# Substitutions in a nanobody designed against a YolD-like protein

The target was a YolD-like protein from Ruminococcus.

Target sequence: MSAYDRAAQFSSFNALEGYEDMVGEEAREVGQMETLTESEMEVLNQKINLIADVLEDGHYPVLKFTYFLNDSMKQGGSYVTMTERVRKIDVVGRKIQLFRTVGASKSYMELEMDKIKDISGDLVDFIE

Starting nanobody, numbered sequentially: QVQLVESGGGLVQAGGSLRLSCAASGIIFSNLPNAWYRQDPGKQRALVARITLTGRTNYDDSVKGRFTISRDNAKNTVHLQMNSLKPEDTAVYYCNAFNLLLNLHYWGQGTQVTVSS

Co-folded model of the target and the binder:
């Protein structure tokens, strides 16, 4: 993946936040990232491990991520949901890569594990 | 507080078998990837066998066909069946569980395996 492709992914992913800057800082609502309980972290860990297992089998599941996006202008951010096909898990970098197609170009986005609040979808919903 | 406790090590003649066991408290093995590692003096721990949440296994080439990792979810234990042992299998063996989200390994105290010729 070229440096341009990575930059394009982040630019596409953050397009709405760029628009929010034009609306004005005082008008935007931001919050702090939530701290997961030990039980919530255990559930999330089980979901991520199961995803890793099916990726090793050559299956690329489509899942919904609840993810914290930092605001480009203020401290804090907001939670967004995104439904995307999982490409790989980078354990050392602590990231989950998702497939994304932007126009004719193939690209991906990376989610930091620490910013994921929840993952849902048929593969993982039985984990509670 | 997480605790992993290995057992089943010892002295065995070449060609023999041993079964290592690892019992966990404070975690549930079926919720995490599990593994056995070995350590030679002065070296870093090396992966011997691993088992995932869905039961997929992976082995170091030197032990394929001779060692089998397994998990007993009812007893919360992980095992390493070691067959056709060779002197080069002599090492301290460690049980491991890995919390992927925290990038954190849990280790047992280790159990010595000694294979005499």
């Amino acid at each position: 993946m070229s440096a341009y492709d990575r930059a394009a992914q982040f630019s596409s992913f953050n397009a709405l936040e760029g628009y929010e800057d034009m609306v004005g800082e005082e008008a935007r609502e931001v919050g702090q990232m939530e701290t997961l309980t030990e039980s919530e972290m255990e559930v999330l860990n089980q979901k991520i491990n199961l995803i890793a297992d099916v990726l090793e089998d050559g299956h690329y599941p489509v899942l919904k991520f609840t993810y914290f996006l930092n605001d480009s202008m203020k401290q804090g951010g907001s939670y967004v949901t995104m439904t995307e096909r999982v490409r790989k898990i980078d354990v050392v970098g602590r990231k989950i890569q998702l497939f994304r197609t932007v126009g004719a170009s193939k690209s991906y986005m990376e989610l930091e594990m620490d910013k994921i609040k929840d993952i849902s979808g048929d593969l993982v919903d039985f984990i509670e | 507080q997480v605790q992993l406790v290995e057992s089943g090590g010892g002295l065995v003649q070449a060609g023999g078998s041993l079964r290592l066991s690892c019992a966990a408290s404070g975690i549930i093995f079926s919720n995490l990837p599990n593994a056995w590692y070995r350590q030679d003096p002065g070296k870093q721990r090396a992966l011997v066998a691993r088992i995932t949440l869905t039961g997929r296994t992976n082995y170091d080439d030197s032990v394929k066909g001779r060692f089998t990792i397994s998990r007993d979810n009812a007893k919360n234990t992980v095992h390493l069946q070691m067959n056709s042992l060779k002197p080069e299998d002599t090492a301290v063996y460690y049980c491991n569980a890995f919390n992927l989200l925290l990038n954190l390994h849990y280790w047992g105290q280790g159990t010595q395996v000694t294979v005499s010729s």

All structures and binding outcomes here were computed, and none was measured.

## Trial 1

With Leu32Val, Arg50Tyr and Leu53Phe installed, the nanobody was predicted to be an inferior binder to the starting template. In that template, Arg50 (CDR2) formed a salt bridge with target Glu56, Leu53 lay against target Asn49, and Leu32 (CDR1) made only marginal contact. Tyrosine cannot supply that charge, but the variant had no reliable pose to confirm a cause.

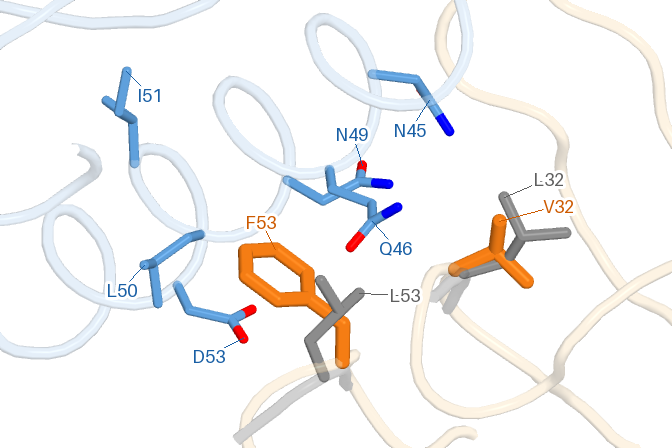
Leu53Phe and Leu32Val overlaid on the earlier pose near target Asn45, Asn49 and Asp53, with old side chains gray, new ones orange and target residues blue. Only one of the repeated predictions is pictured each time, with dashes for its possible hydrogen bonds; the description keeps to bonds found in a majority of the models.

## Trial 2

Carrying Leu53Thr, Leu101Val and Leu102Ala, the binder formed a weaker predicted interaction than the template. Leu101 (CDR3) had rested on target Met41, Leu44, Asn45 and Met113, and Leu102 on Met41. Smaller side chains may have underfilled this largely hydrophobic patch, although the variant could not be placed with confidence.

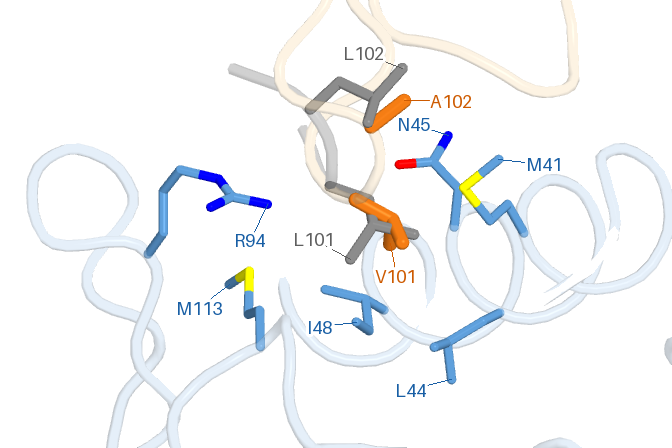
Leu101Val and Leu102Ala near target Met41, Leu44 and Met113.

## Trial 3

The Pro33Arg, Asn103His variant was predicted to engage the target more strongly and became the template. In CDR1, proline had only packed against target Asn49, whereas arginine hydrogen-bonded to it and formed salt bridges with Asp53 and Glu56. In CDR3, His103 packed against target Val91 and Arg94, which asparagine had merely grazed. Either charge pairing or fuller packing could have contributed.

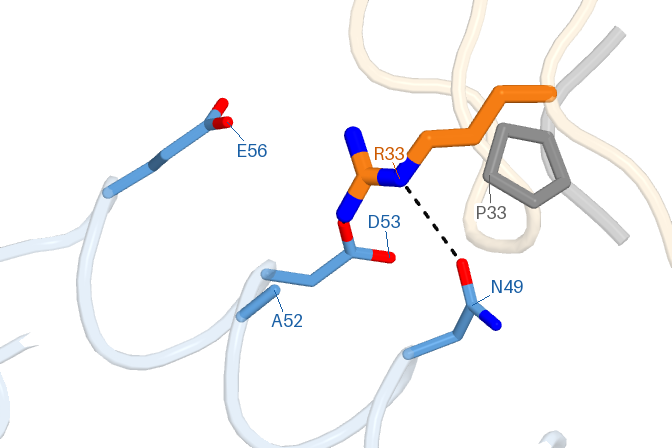
Pro33Arg near target Asn49, Asp53 and Glu56.

## Trial 4

On introducing Leu53Asp, Arg56Lys and Leu101Ala, predicted binding fell sharply, and no dependable pose emerged. Arg56 (CDR2) had paired with target Glu56 and Asp57, and lysine retained its charge. Aspartate, however, brought negative charge near target Asp53, while alanine removed most of the side chain covering the hydrophobic patch. Both were plausible liabilities.

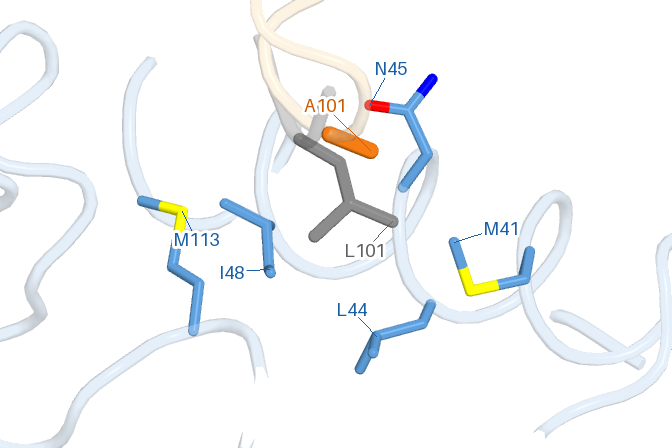
Leu101Ala overlaid on the earlier pose near target Met41, Leu44 and Met113.

## Trial 5

With Leu53Arg, Asn99Val and Leu100Ile installed, the nanobody was predicted to be a far inferior binder. Leu53 had packed against target Asn49, and Leu100 (CDR3) against Asn49, Val91 and Met113, while Asn99 only brushed Asn45. Branching close to the backbone may have distorted CDR3, but the pose was too uncertain to tell.

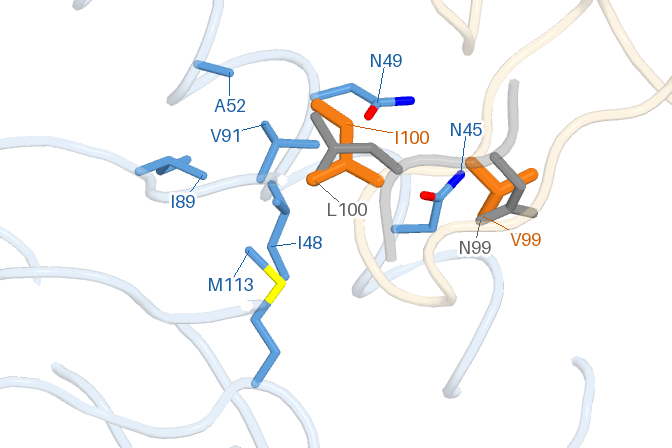
Leu100Ile and Asn99Val near target Asn45, Val91 and Met113.

## Trial 6

Carrying Leu53Asp and Leu101Ile, the binder formed a much weaker modelled interaction than the template and lacked a reliable pose. Isoleucine preserved the size and hydrophobicity of Leu101 but not its shape. Because Leu53Asp was shared with trial 4, repulsion from target Asp53 could have contributed to both results.

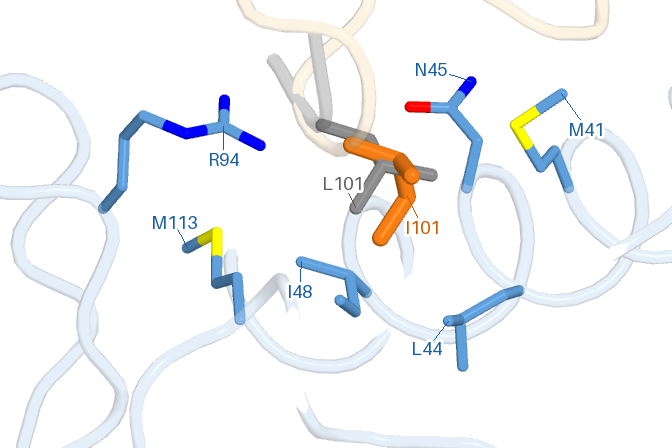
Leu101Ile near target Met41, Leu44 and Met113.

## Trial 7

The Thr52Ile, Arg56Tyr, Phe98His variant was predicted to engage the target far less strongly, with no convincing placement. The substitutions removed the Thr52 hydroxyl (CDR2) that bonded to target Asp53 and the charge that paired with target Glu56 and Asp57. They also put a more polar ring where Phe98 (CDR3) had met target Val91. Their effects could not be separated.

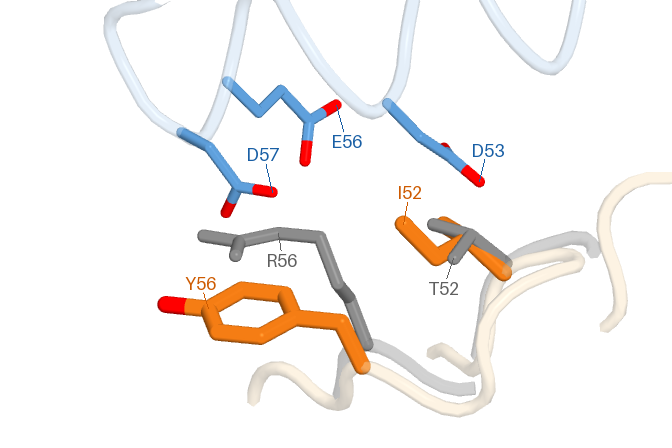
Arg56Tyr and Thr52Ile overlaid on the earlier pose near target Asp53, Glu56 and Asp57.

## Trial 8

With Thr52Val alone, predicted binding dropped steeply, and the pose became unreliable. Valine resembles threonine in shape but has a methyl in place of the hydroxyl that bonded to target Asp53. This suggested that a polar group was preferred beside the carboxylate, and that Thr52Ile might have sufficed to impair the preceding variant.

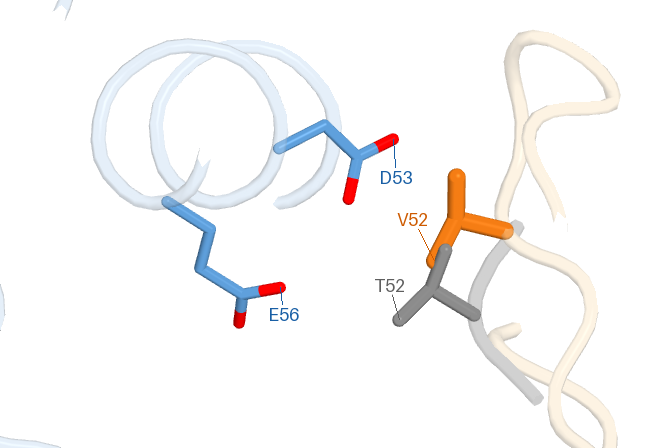
Thr52Val near target Asp53 and Glu56.

## Trial 9

With Asn31Arg installed in CDR1, the nanobody was predicted to be an inferior binder. Asparagine had hydrogen-bonded to target Glu42 and Gln46. Arginine kept a bond to Gln46, formed a salt bridge with Glu42 and reached the Glu128 backbone. However, binder Arg33 lost its hydrogen bond to target Asn49, and Thr52 and Thr54 lost theirs to Asp53. These losses may have outweighed the gains in this template.

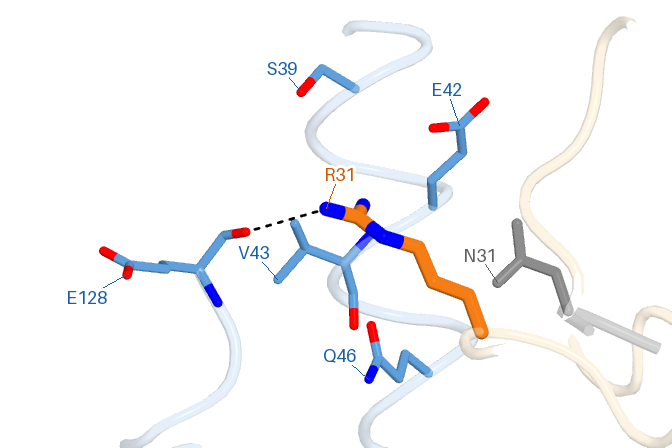
Asn31Arg near target Glu42, Gln46 and Glu128.

## Trial 10

Carrying Leu101Met, the binder formed a much stronger predicted interaction and became the template. Methionine retained contact with target Leu44, Asn45 and Met113 and exchanged Met41 for Ile48, suggesting that its flexible chain fitted the hydrophobic patch well. Elsewhere, binder Arg56 gained a salt bridge with target Asp53, while Asn31 lost its bonds to Glu42 and Gln46.

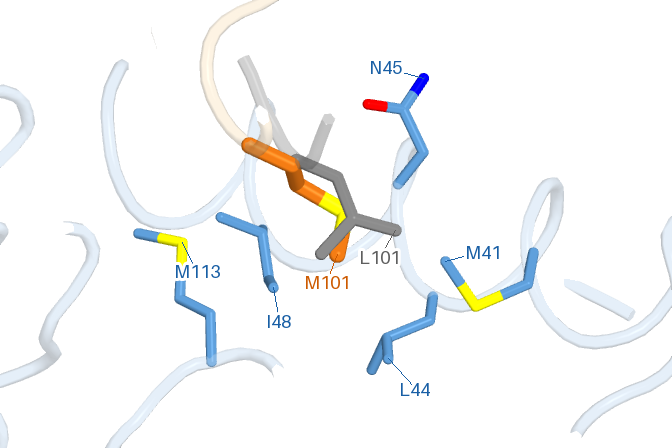
Leu101Met near target Leu44, Ile48 and Met113.

## Trial 11

The Asn31Arg, Leu32Asn, Met101Leu variant was predicted to engage the target more strongly and was carried forward. Arg31 contacted target Glu42, Gln46 and the Glu128 backbone, and Leu101 resumed its earlier contacts. Asn32 hydrogen-bonded to target Asn45, where leucine had made no steady contact.

This design differed from the trial 9 variant only by Leu32Asn, so the new amide probably accounted for its advantage over that variant. Binder Thr52 again lost its bond to target Asp53, indicating that this bond was not essential.

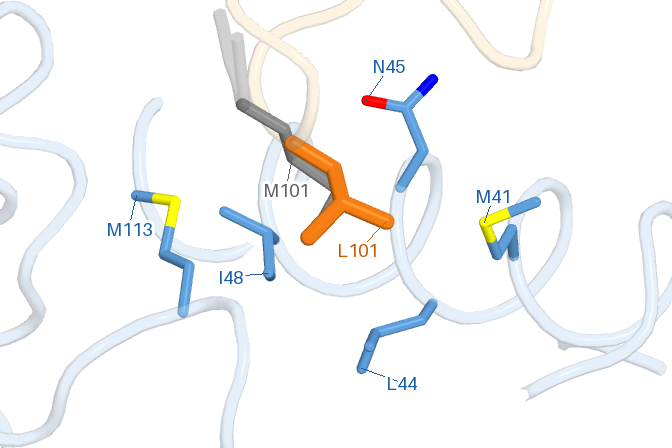
Met101Leu near target Met41, Leu44 and Met113.

## Trial 12

After Gly55Leu and Asn58Thr, predicted binding stayed about the same, and the template was retained. Neither CDR2 position made steady contact with the target before or after, which probably explained the tolerance. A new hydrogen bond from binder Thr54 to target Asp57 brought no evident benefit.

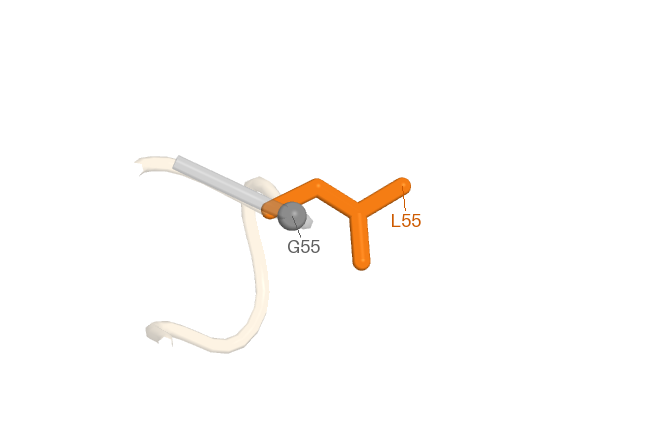
Gly55Leu, with no target residue close enough to be drawn.

## Trial 13

With His103Met installed, the nanobody was predicted to be an inferior binder. Methionine still packed against target Val91 and Arg94 and added Val92, but lost the hydrogen bond from histidine to the Val91 backbone. The extra nonpolar contact apparently did not compensate.

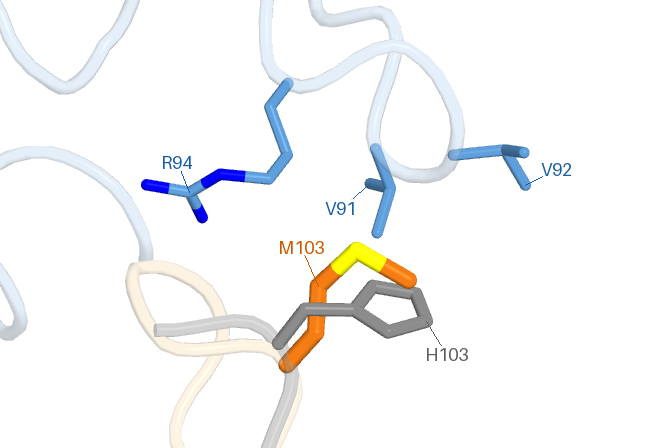
His103Met near target Val91, Val92 and Arg94.

## Trial 14

Carrying Arg31Leu, Asn32Tyr and Leu101Tyr, the binder formed a weaker predicted interaction than the template. Leu31 packed against target Gln46 and Phe126 but lacked the hydrogen bonds from arginine to Gln46 and Glu128. Tyr32 bonded to target Glu42 as well as Asn45, and Tyr101 reproduced the leucine contacts. The lost bonds may have mattered, as may the loss of binder His103 packing against target Arg94.

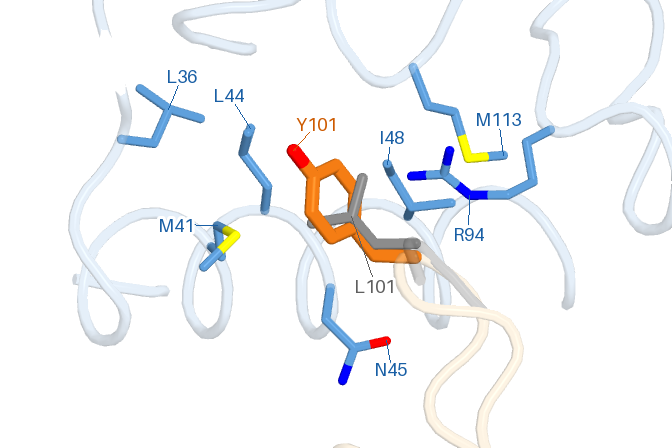
Leu101Tyr near target Met41, Leu44 and Met113.

## Trial 15

The Leu102Ile variant was predicted to engage the target about as strongly as the template and was not adopted. Both isomers only skimmed target Met41 and Arg94, so their difference in shape probably mattered little at this edge of CDR3.

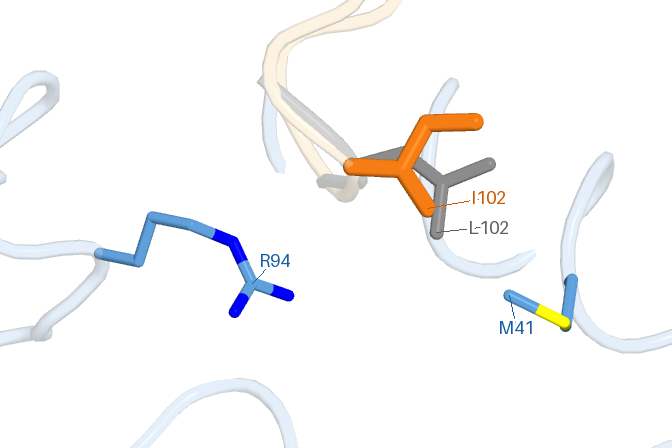
Leu102Ile near target Met41 and Arg94.

## Trial 16

With Leu53Met, Thr54Ser and Arg56Tyr, predicted binding was essentially unchanged, and the template was kept. Met53 packed against target Gln46, Asn49 and Leu50, as leucine had. Ser54 hydrogen-bonded to target Asp53, which threonine had scarcely contacted. Tyr56 gave up salt bridges with target Glu56 and Asp57 for packing against Asp53 and Asp57. Gains and losses may have balanced.

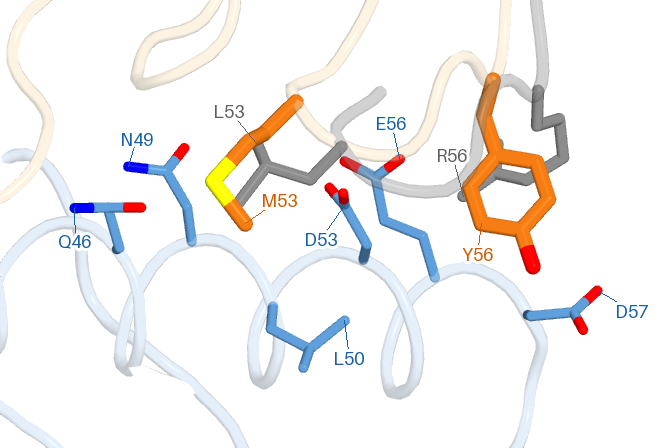
Leu53Met and Arg56Tyr near target Asn49, Leu50, Asp53 and Asp57.

## Final design

The best design came from trial 11 and carried Asn31Arg, Leu32Asn, Pro33Arg and Asn103His. It had a confidently modelled interface and was predicted to bind far better than the starting nanobody.

Final sequence: QVQLVESGGGLVQAGGSLRLSCAASGIIFSRNRNAWYRQDPGKQRALVARITLTGRTNYDDSVKGRFTISRDNAKNTVHLQMNSLKPEDTAVYYCNAFNLLLHLHYWGQGTQVTVSS

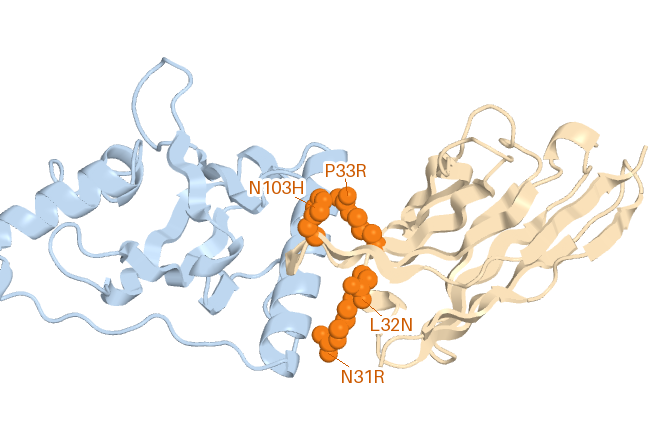
The final complex, with the target pale blue, the binder pale orange and side chains differing from the start as orange spheres.

## What the predictions favored

The predictions favored leucine or methionine at binder position 101, against target Leu44 and Met113, with Leu100 and Phe98 covering target Val91. Position 103 preferred histidine, able to bond to the Val91 backbone, over methionine. In CDR1, Asn32 supplied an amide for target Asn45, and Arg31 featured in an improved design only alongside it.

The target's acidic stretch of Asp53, Glu56 and Asp57 was met by binder Arg33, Arg50, Thr52 and Arg56, although the charge at 56 was dispensable in one combination. Leucine or methionine suited binder position 53, while 55, 58 and 102 accepted the substitutions of trials 12 and 15.

The clearest change to avoid was replacing the Thr52 hydroxyl with a nonpolar group. Aspartate at binder position 53 and small or β-branched residues at 101 were also suspect, although they were tested only in combinations.